Designing a nanobody against a hydrogenase delta subunit

The target is the delta subunit of a methyl-viologen-reducing hydrogenase from Bacillota, or possibly one domain of it. The binder is a nanobody of 113 residues.

Target sequence: MNNQNSFEPKLVVFCCENSGLLAAEQAGKMQLCYPDRVDLIKLPCAGKIDVIYFLKALEKGADGAILLACHQENCRFLKGNSRAGQRVVQVKKMLKEIGIEEERVGIYYIAGNMGHEFVEIVRGMYDKLREMGPNPGKVIK

Starting nanobody: QVQLVESGGGLVQPGRSLRLSCAASGYDLSNFFMAWYRQAPGKQRELVASISPFDRTRYADSVKGRFTISRDNGKNTVYLQMNSLKPEDTAVYYCNVEGDSYWGQGTQVTVSS

Computed backbone of the complex, before any changes:
């Protein structure tokens, strides 16, 4: 693919072991394709996400970072899932305050058997990041 | 569980339109894959339309070009616009978070002259 600006976004995906990671494994079993500049990071549950994980991903050169979590009612760690959502809101606020697009981070909910949906999230986020351009946060002190 | 309430069904003549609504409390539906399903008497529940968190949509072949799934960010509501209704569209319509086992009461759509 010839791209005049040659920008290919880098996406970090934090995957809850009981949902997002299983969905990613399902996508692999189905041999579904998605962009290869995607780094999957396993978490035991969504409640283990920390604001710093998103910030470090962006600091190290990711153009976006998202969390794939289980449905709130099906989550083994119900309160952990609610906290994860609140932490993503906190990250978005911090990014906005320093002039980085808050849309570079997010949380999405899928079940472990949703391999097609995993790919749709990744492709959708990749396309959004391609439109936004490179992460300006690479130069933030 | 996500609690979803379907509304907007009714009795209409062929060729007419209806708009179904799916509302939730306590959840931001925009971060979920949402879908409409339908079930006619004696048949299995079937997928009608779905919408991703990035507003990508999919439709059953039988409704393509006639039905449109959408969402309203301000009302936390997912819609199914149903145009050019046919008698075979008669069913109970359900909205559902994809991958979840919860099913509400649904809303009856009857297309008959």
């Amino acid at each position: 693919m010839n791209n005049q600006n040659s920008f290919e976004p880098k996406l970090v995906v934090f995957c809850c072991e009981n949902s997002g990671l299983l969905a990613a494994e399902q996508a692999g079993k189905m041999q579904l394709c998605y962009p290869d500049r995607v780094d999957l990071i396993k978490l035991p549950c969504a409640g283990k996400i920390d604001v710093i994980y998103f910030l470090k991903a962006l600091e190290k050169g990711a153009d976006g970072a998202i969390l794939l979590a289980c449905h709130q009612e099906n989550c083994r760690f119900l309160k952990g899932n609610s906290r994860a959502g609140q932490r993503v809101v906190q990250v978005k606020k911090m990014l906005k305050e320093i002039g980085i697009e808050e849309e570079r981070v997010g949380i999405y909910y899928i079940a472990g058997n949703m391999g097609h949906e995993f790919v749709e999230i990744v492709r959708g986020m990749y396309d959004k990041l391609r439109e936004m351009g490179p992460n300006p946060g690479k130069v933030i002190k | 569980q996500v609690q979803l309430v379907e509304s907007g069904g009714g009795l209409v003549q062929p060729g007419r339109s209806l708009r179904l609504s799916c509302a939730a409390s306590g959840y931001d539906l925009s971060n979920f894959f949402m879908a409409w399903y339908r079930q006619a008497p004696g048949k299995q529940r079937e997928l009608v339309a779905s919408i991703s968190p990035f507003d990508r949509t999919r439709y059953a072949d039988s409704v393509k070009g006639r039905f449109t799934i959408s969402r309203d960010n301000g009302k936390n509501t997912v819609y199914l616009q149903m145009n050019s209704l046919k008698p075979e569209d008669t069913a109970v319509y359900y909205c559902n978070v994809e991958g979840d086992s919860y099913w509400g009461q649904g809303t009856q759509v009857t297309v008959s002259s």

The target's site comprises a strand from Ile107 to Ile110, a helical face running from Glu117 to Lys128, and loops that carry His71, Gln72, Glu73 and Met114. Residues are numbered sequentially along each chain, not by an antibody scheme. All structures and binding effects here are computed predictions, and none is an experimental result.

At the outset, the nanobody's first binding loop, CDR1, places Asn31 and Phe32 along the target's strand and Phe33 against the helix. CDR2 adds Pro53, Phe54 and two arginines, while Val97 and Glu98 of CDR3 meet the target's His71. Each variant is made from, and compared with, the best design so far, called the parent sequence.

According to the structural model, Phe54Tyr decreases binding to the target. The binder's Phe54 lies against the target's Tyr108, Ile121, Gly124, Met125 and Lys128. Tyrosine keeps most of this packing, though not with Lys128, and forms hydrogen bonds to Tyr108 and the Met125 backbone. A hydroxyl must shed water to enter such a greasy patch, and the new bonds may not repay that cost.

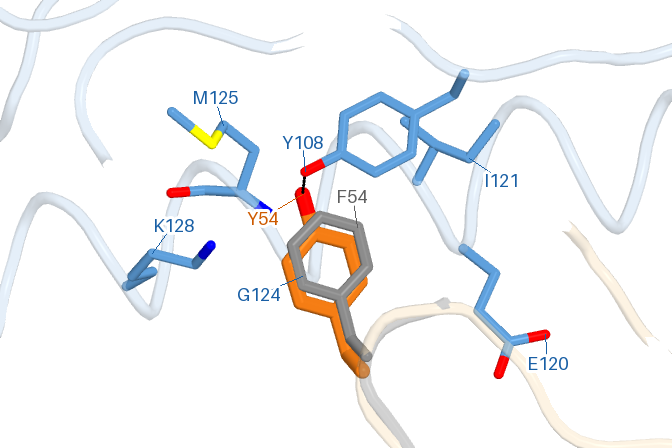
Phe54Tyr near the target's Tyr108, Ile121 and Met125, with the old side chain gray, the new one orange and target residues blue. Only one of the repeated predictions is pictured each time, with dashes for its possible hydrogen bonds; only those that persist from model to model count as bonds in the text.

As for Tyr27Gln, the binder is predicted to bind about as well as before. This CDR1 position trades packing on the target's Gln72 for packing on Phe77. Elsewhere, the binder's Asn31 gains a hydrogen bond to the target's Ile107 backbone, and its Arg58 loses a salt bridge to Glu120. These differences may cancel, and the parent sequence keeps its tyrosine.

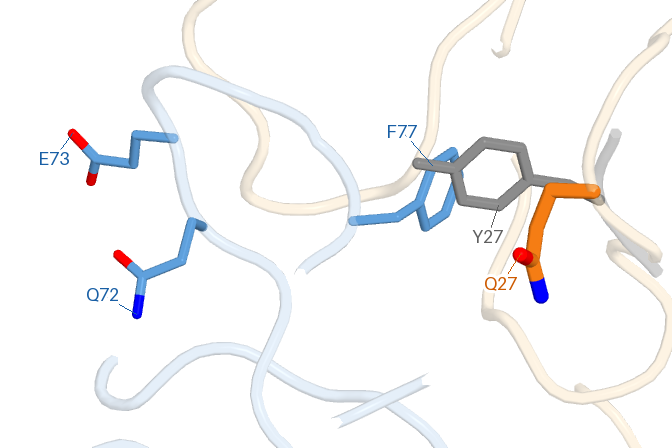
Tyr27Gln with the target's Gln72, Glu73 and Phe77.

Introducing Asn31Glu into the binder increases its predicted affinity. Asn31 packs on the target's Tyr109, and the two are hydrogen bonded backbone to backbone. Glutamate retains both interactions and also packs on Ile107. No salt bridge appears, so the benefit probably comes from the longer side chain covering more of the strand. Glu31 joins the parent sequence.

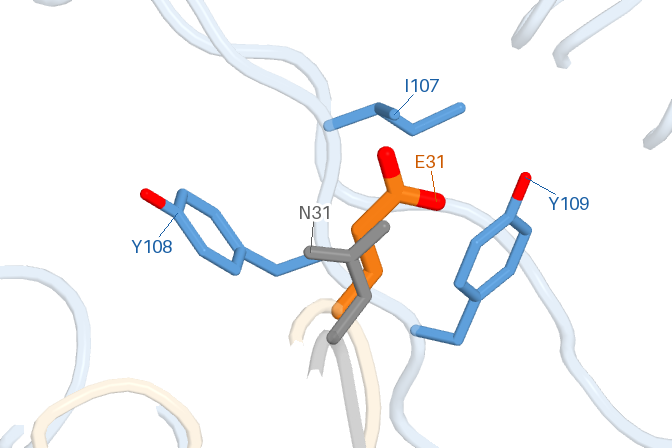
Asn31Glu beside the target's Ile107, Tyr108 and Tyr109.

The Glu31Gly/Phe54Met/Arg58Asn/Ser101Glu variant loses affinity in the model. Gly31 keeps the backbone bond to the target's Tyr109 but has no side chain to lay on Ile107 or Tyr109. Met54 covers the same patch as phenylalanine and also reaches Lys128. Asn58 gives up the salt bridge to Glu120, while position 101 has no lasting target contact either way. The lost packing and charge pair are plausible causes, but the changes cannot be judged separately.

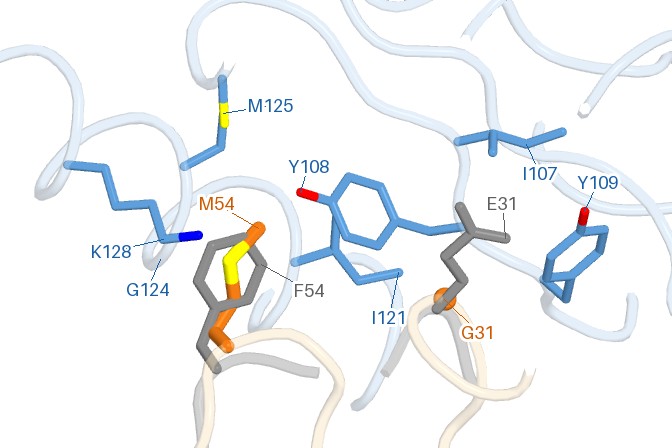
Phe54Met and Glu31Gly with the target's Ile107, Tyr108, Tyr109, Ile121 and Met125.

The model has Ser52Asp sharply decreasing binding. In the parent sequence, Ser52 of CDR2 rests against the target's Glu120 and hydrogen bonds to it. Aspartate replaces that pairing with two negative charges close together. Repulsion is the likely explanation, and it shows how much a small residue can matter when it sits beside a charge.

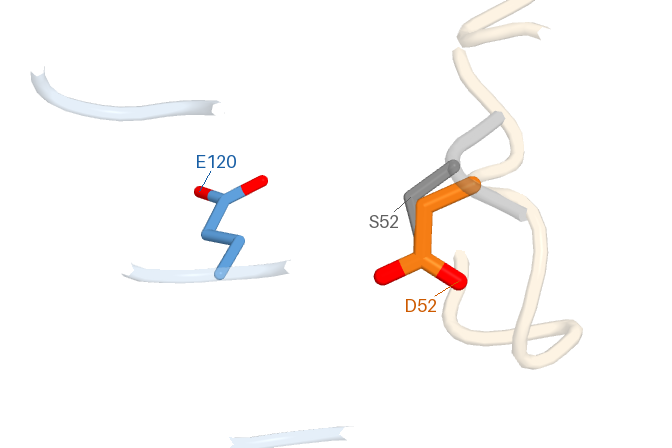
Ser52Asp next to the target's Glu120.

With Val97Thr, the binder ends up with about the same computed affinity. Valine packs on the target's His71, whereas the similarly shaped threonine hydrogen bonds to it. The binder's Arg58 also picks up a salt bridge to the target's Glu117. Histidine can accept either a nonpolar or a polar neighbor, which may explain the even trade. Val97 stays.

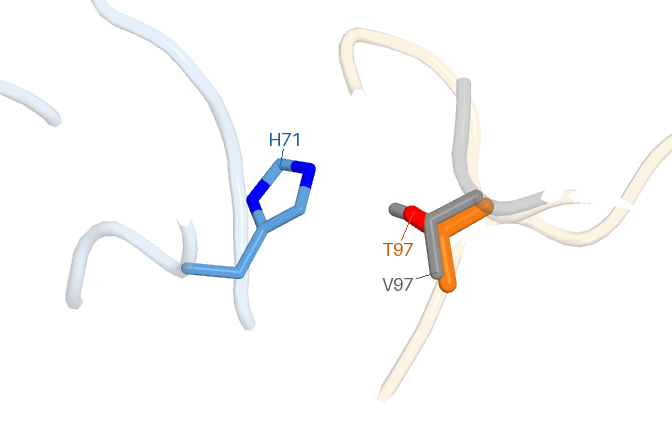
Val97Thr next to the target's His71.

Putting Phe54Arg into the binder greatly lowers its predicted affinity. The model can no longer place the nanobody reliably, so there are no new contacts to inspect. Phenylalanine covers the target's Tyr108, Ile121, Gly124 and Met125, and a charged group is presumably hard to bury on that largely nonpolar surface.

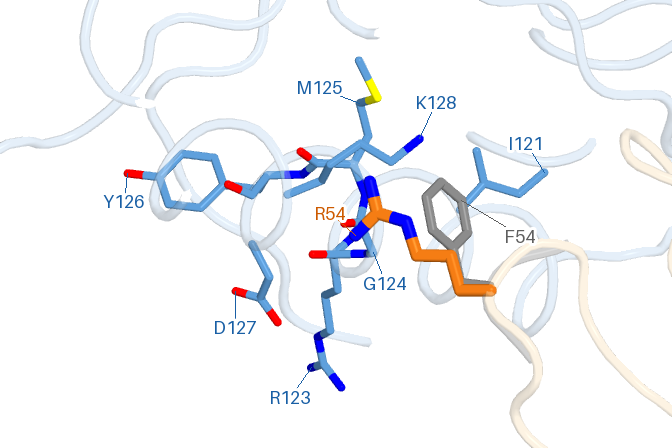
Phe54Arg laid onto the earlier design's pose, near the target's Ile121, Gly124, Met125 and Lys128.

The Phe32Met/Phe33Asn/Phe54Asn/Arg58Tyr variant is predicted to lose much of its affinity, and its position on the target becomes uncertain. It removes three of the binder's rings at once: Phe32 from the target's His71 and Tyr109, Phe33 from Ile110 and the helix, and Phe54 from its nonpolar patch. The arginine that pairs with Glu120 goes too. Too little anchoring probably remains, though no single change can be blamed.

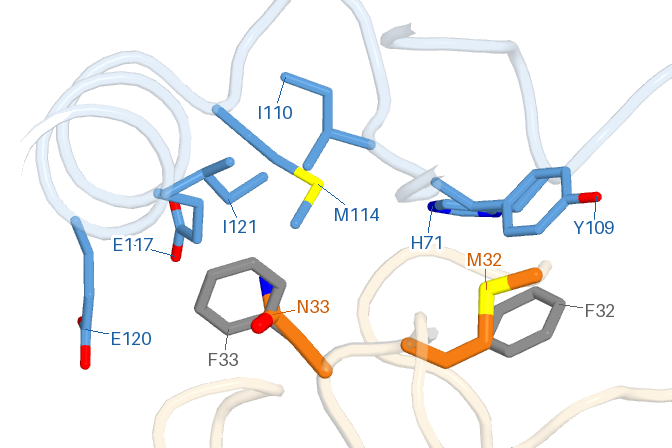
Phe33Asn and Phe32Met laid onto the earlier design's pose, with the target's His71, Tyr109, Ile110 and Ile121.

According to the model, Phe33Asn alone decreases binding by a large margin. Phe33 spans the target's Ile110, Glu117, Glu120 and Ile121, bridging strand and helix, but asparagine touches only Glu117. The binder's Glu31 also loses Ile107. Its Arg56 gains a salt bridge to the target's Glu120, though it comes close to the like-charged Arg123. A small polar residue seems unable to replace the ring's broad packing.

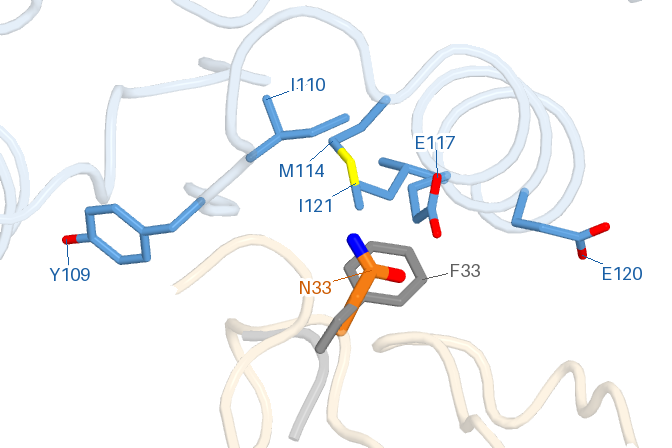
Phe33Asn among the target's Ile110, Glu117, Glu120 and Ile121.

As for Phe33Leu, the binder ends up binding worse in the prediction. Leucine holds on to the target's Glu117 and Ile121 but lets go of Ile110 and Glu120. New contacts from the binder's Val2 to Phe77 and from Arg56 to Glu120 do not make up for it. The loss is milder than with asparagine, suggesting that both nonpolar character and size count here.

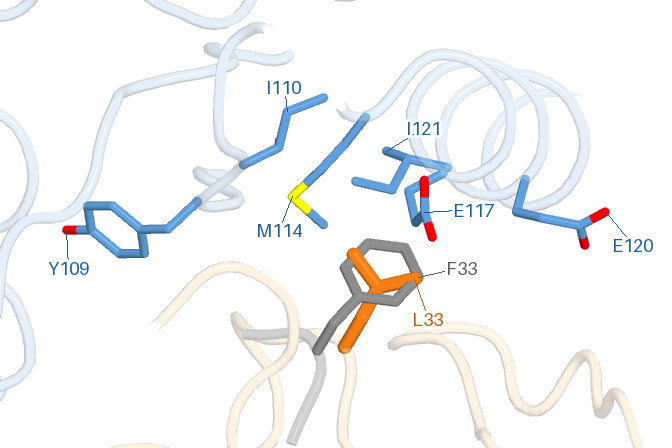
Phe33Leu among the target's Ile110, Glu117, Glu120 and Ile121.

Introducing Phe54Glu causes a large drop in predicted affinity and leaves no dependable binding arrangement. The ring that covers the target's Tyr108, Ile121, Gly124 and Met125 gives way to a carboxylate that favors water. Since arginine fares badly too, the problem appears to be charge of either sign in place of nonpolar packing.

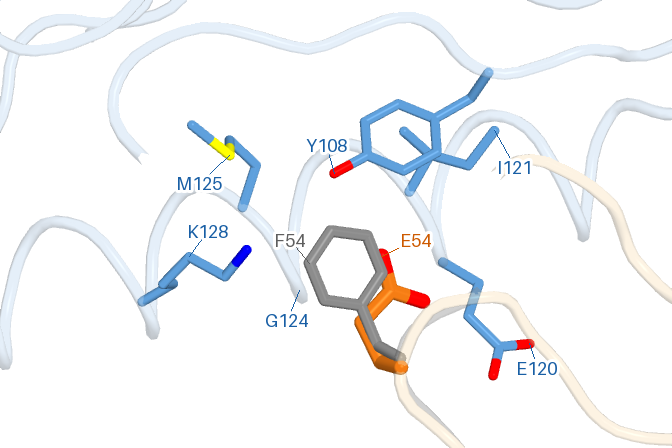
Phe54Glu laid onto the earlier design's pose, near the target's Tyr108, Ile121, Gly124 and Met125.

The Val97Ile variant keeps roughly its modelled affinity. Isoleucine packs on the target's His71 just as valine does, and its extra carbon finds no new partner. Taken with threonine, this suggests that modest, uncharged substitutions matter little here. The parent sequence is unchanged.

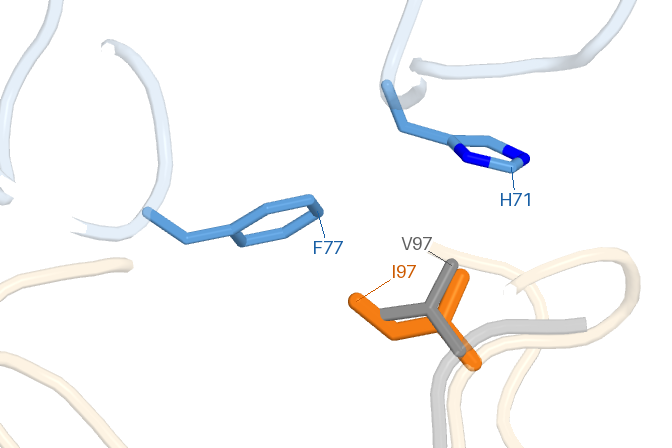
Val97Ile with the target's His71 and Phe77.

In the structural model, Phe32Val/Phe54Val/Arg58Ser/Glu98Phe strongly decreases binding, and the complex cannot be predicted with confidence. The valines are nonpolar but much smaller than the rings that lie on the target's Tyr109 and around Ile121. Ser58 cannot form the salt bridge to Glu120. Phe98 removes a negative charge near the target's Glu117, but any benefit is hidden among the other changes.

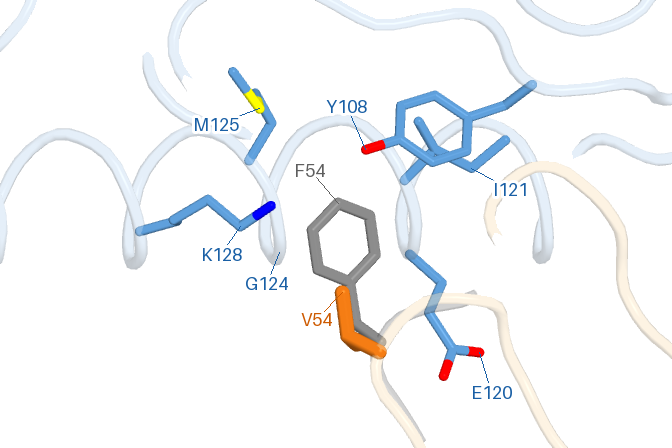
Phe54Val laid onto the earlier design's pose, near the target's Tyr108, Ile121, Gly124 and Met125.

With Glu98Lys, the binder is expected to bind better. Glu98 of CDR3 makes a backbone hydrogen bond to the target's His71, but its side chain sits near the like-charged Glu117. Lysine forms a salt bridge with Glu117 and packs against both that residue and Met114. Turning a repulsion into an attraction is the likely source of the gain, and Lys98 is carried forward.

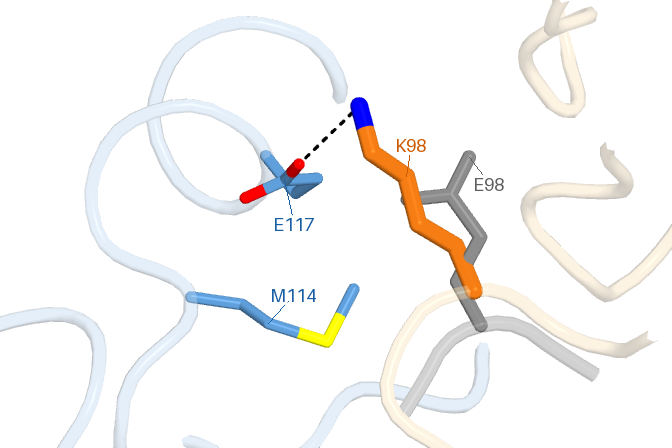
Glu98Lys with the target's Met114 and Glu117.

Introducing Phe33Tyr/Pro53Glu/Arg58His/Val97Asp reduces predicted affinity severely, with no trustworthy placement of the binder. The variant adds a hydroxyl to the ring that packs on the target's Ile110 and Ile121, and replaces the arginine paired with Glu120. It also puts acids where the binder's Pro53 meets Tyr108 and Val97 meets His71. Extra negative charge may suit this site poorly, but the individual effects are unknown.

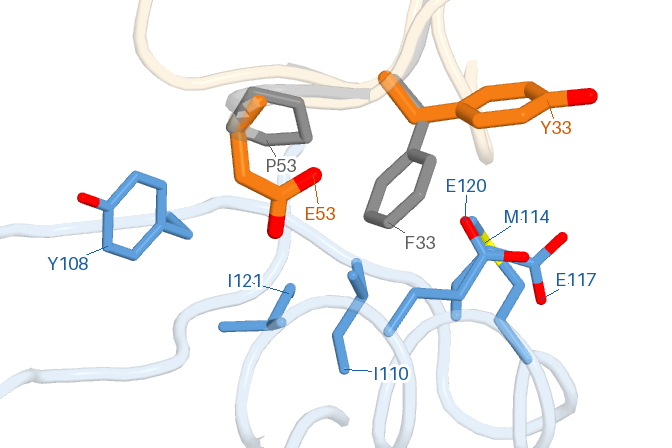
Phe33Tyr and Pro53Glu laid onto the earlier design's pose, with the target's Tyr108, Ile110, Glu120 and Ile121.

The Ser30Tyr/Phe32Tyr/Ser52Gly/Tyr102Asn variant gains affinity in the model. Tyr32 packs on the target's Tyr109, as phenylalanine does. Positions 30 and 52 only graze Tyr108 and Glu120, respectively, both before and after, and Asn102 now brushes Glu73. These small differences do not explain the improvement, and no one change can take the credit. All four enter the parent sequence.

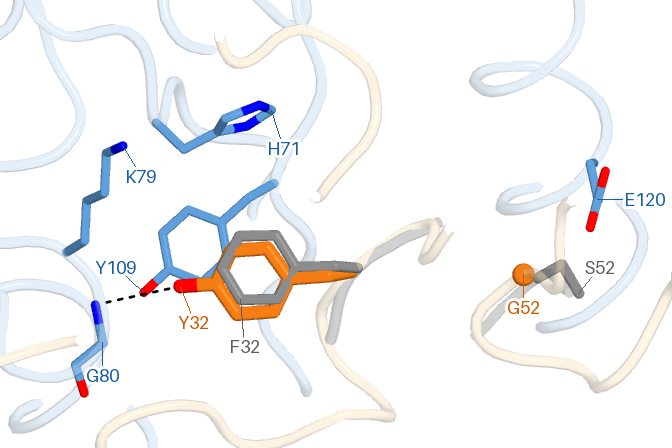
Phe32Tyr and Ser52Gly with the target's His71, Tyr109 and Glu120.

According to the structural model, Tyr32Thr decreases binding. Threonine still packs on the target's Tyr109, so the identity of the partner does not account for the loss. A short, branched side chain probably covers less of it than an aromatic ring does, and it may also support CDR1 less well. Tyr32 is retained.

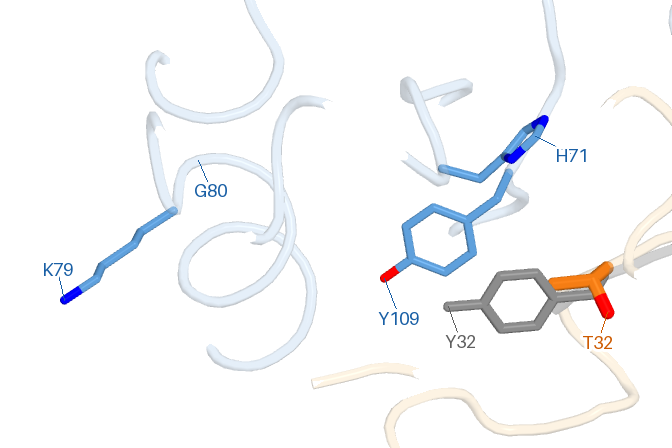
Tyr32Thr near the target's His71, Lys79 and Tyr109.

As for Asp100Asn, predicted binding is about as good as before. Asp100 of CDR3 packs on the target's His71, whereas asparagine packs on Glu73 and hydrogen bonds to it. The nanobody shifts on the target, and its Val2 also reaches Glu73. One set of loop contacts seems simply to replace another, and the parent sequence keeps Asp100.

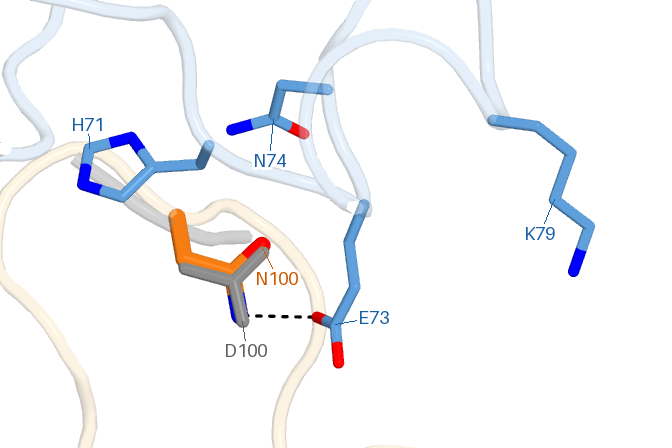
Asp100Asn with the target's His71, Glu73, Asn74 and Lys79.

The best design overall is therefore Ser30Tyr/Asn31Glu/Phe32Tyr/Ser52Gly/Glu98Lys/Tyr102Asn. It is predicted to bind far better than the starting nanobody, and its interface is modelled with confidence.

Final nanobody: QVQLVESGGGLVQPGRSLRLSCAASGYDLYEYFMAWYRQAPGKQRELVASIGPFDRTRYADSVKGRFTISRDNGKNTVYLQMNSLKPEDTAVYYCNVKGDSNWGQGTQVTVSS

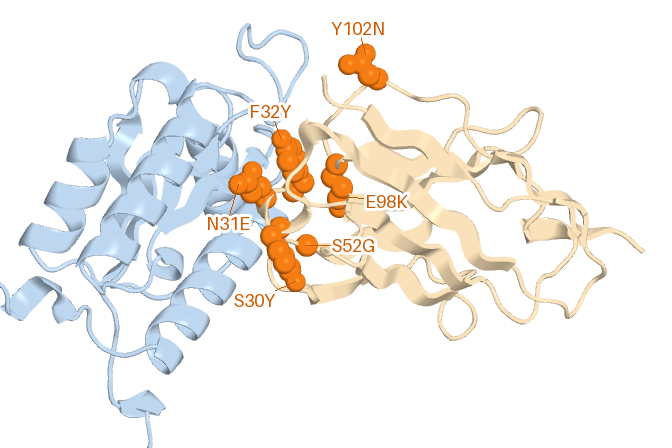
The whole final complex, with the target pale blue, the binder pale orange and the side chains that differ from the start as orange spheres.

The predictions favor a binder built around two phenylalanines. Phe33 bridges the target's Ile110 and the helix at Glu117, Glu120 and Ile121, while Phe54 covers Tyr108, Ile121, Gly124 and Met125. Along the strand, they favor an aromatic ring at binder position 32 against Tyr109. Position 31 does best with a side chain long enough to reach Ile107, as glutamate does, while its backbone bonds to Tyr109.

The target's acidic helix residues are best met with positive charge: the binder's Lys98 pairs with Glu117 and Arg58 with Glu120, although Arg58 is never changed on its own. Position 52 suits a small, uncharged residue. Binder positions 27, 97 and 100, facing the target's loops, tolerate the substitutions tried singly. What the predictions disfavor is an acid at 52 or 98 beside the target's glutamates, a smaller side chain at 32 or 33, and a hydroxyl or either charge at 54.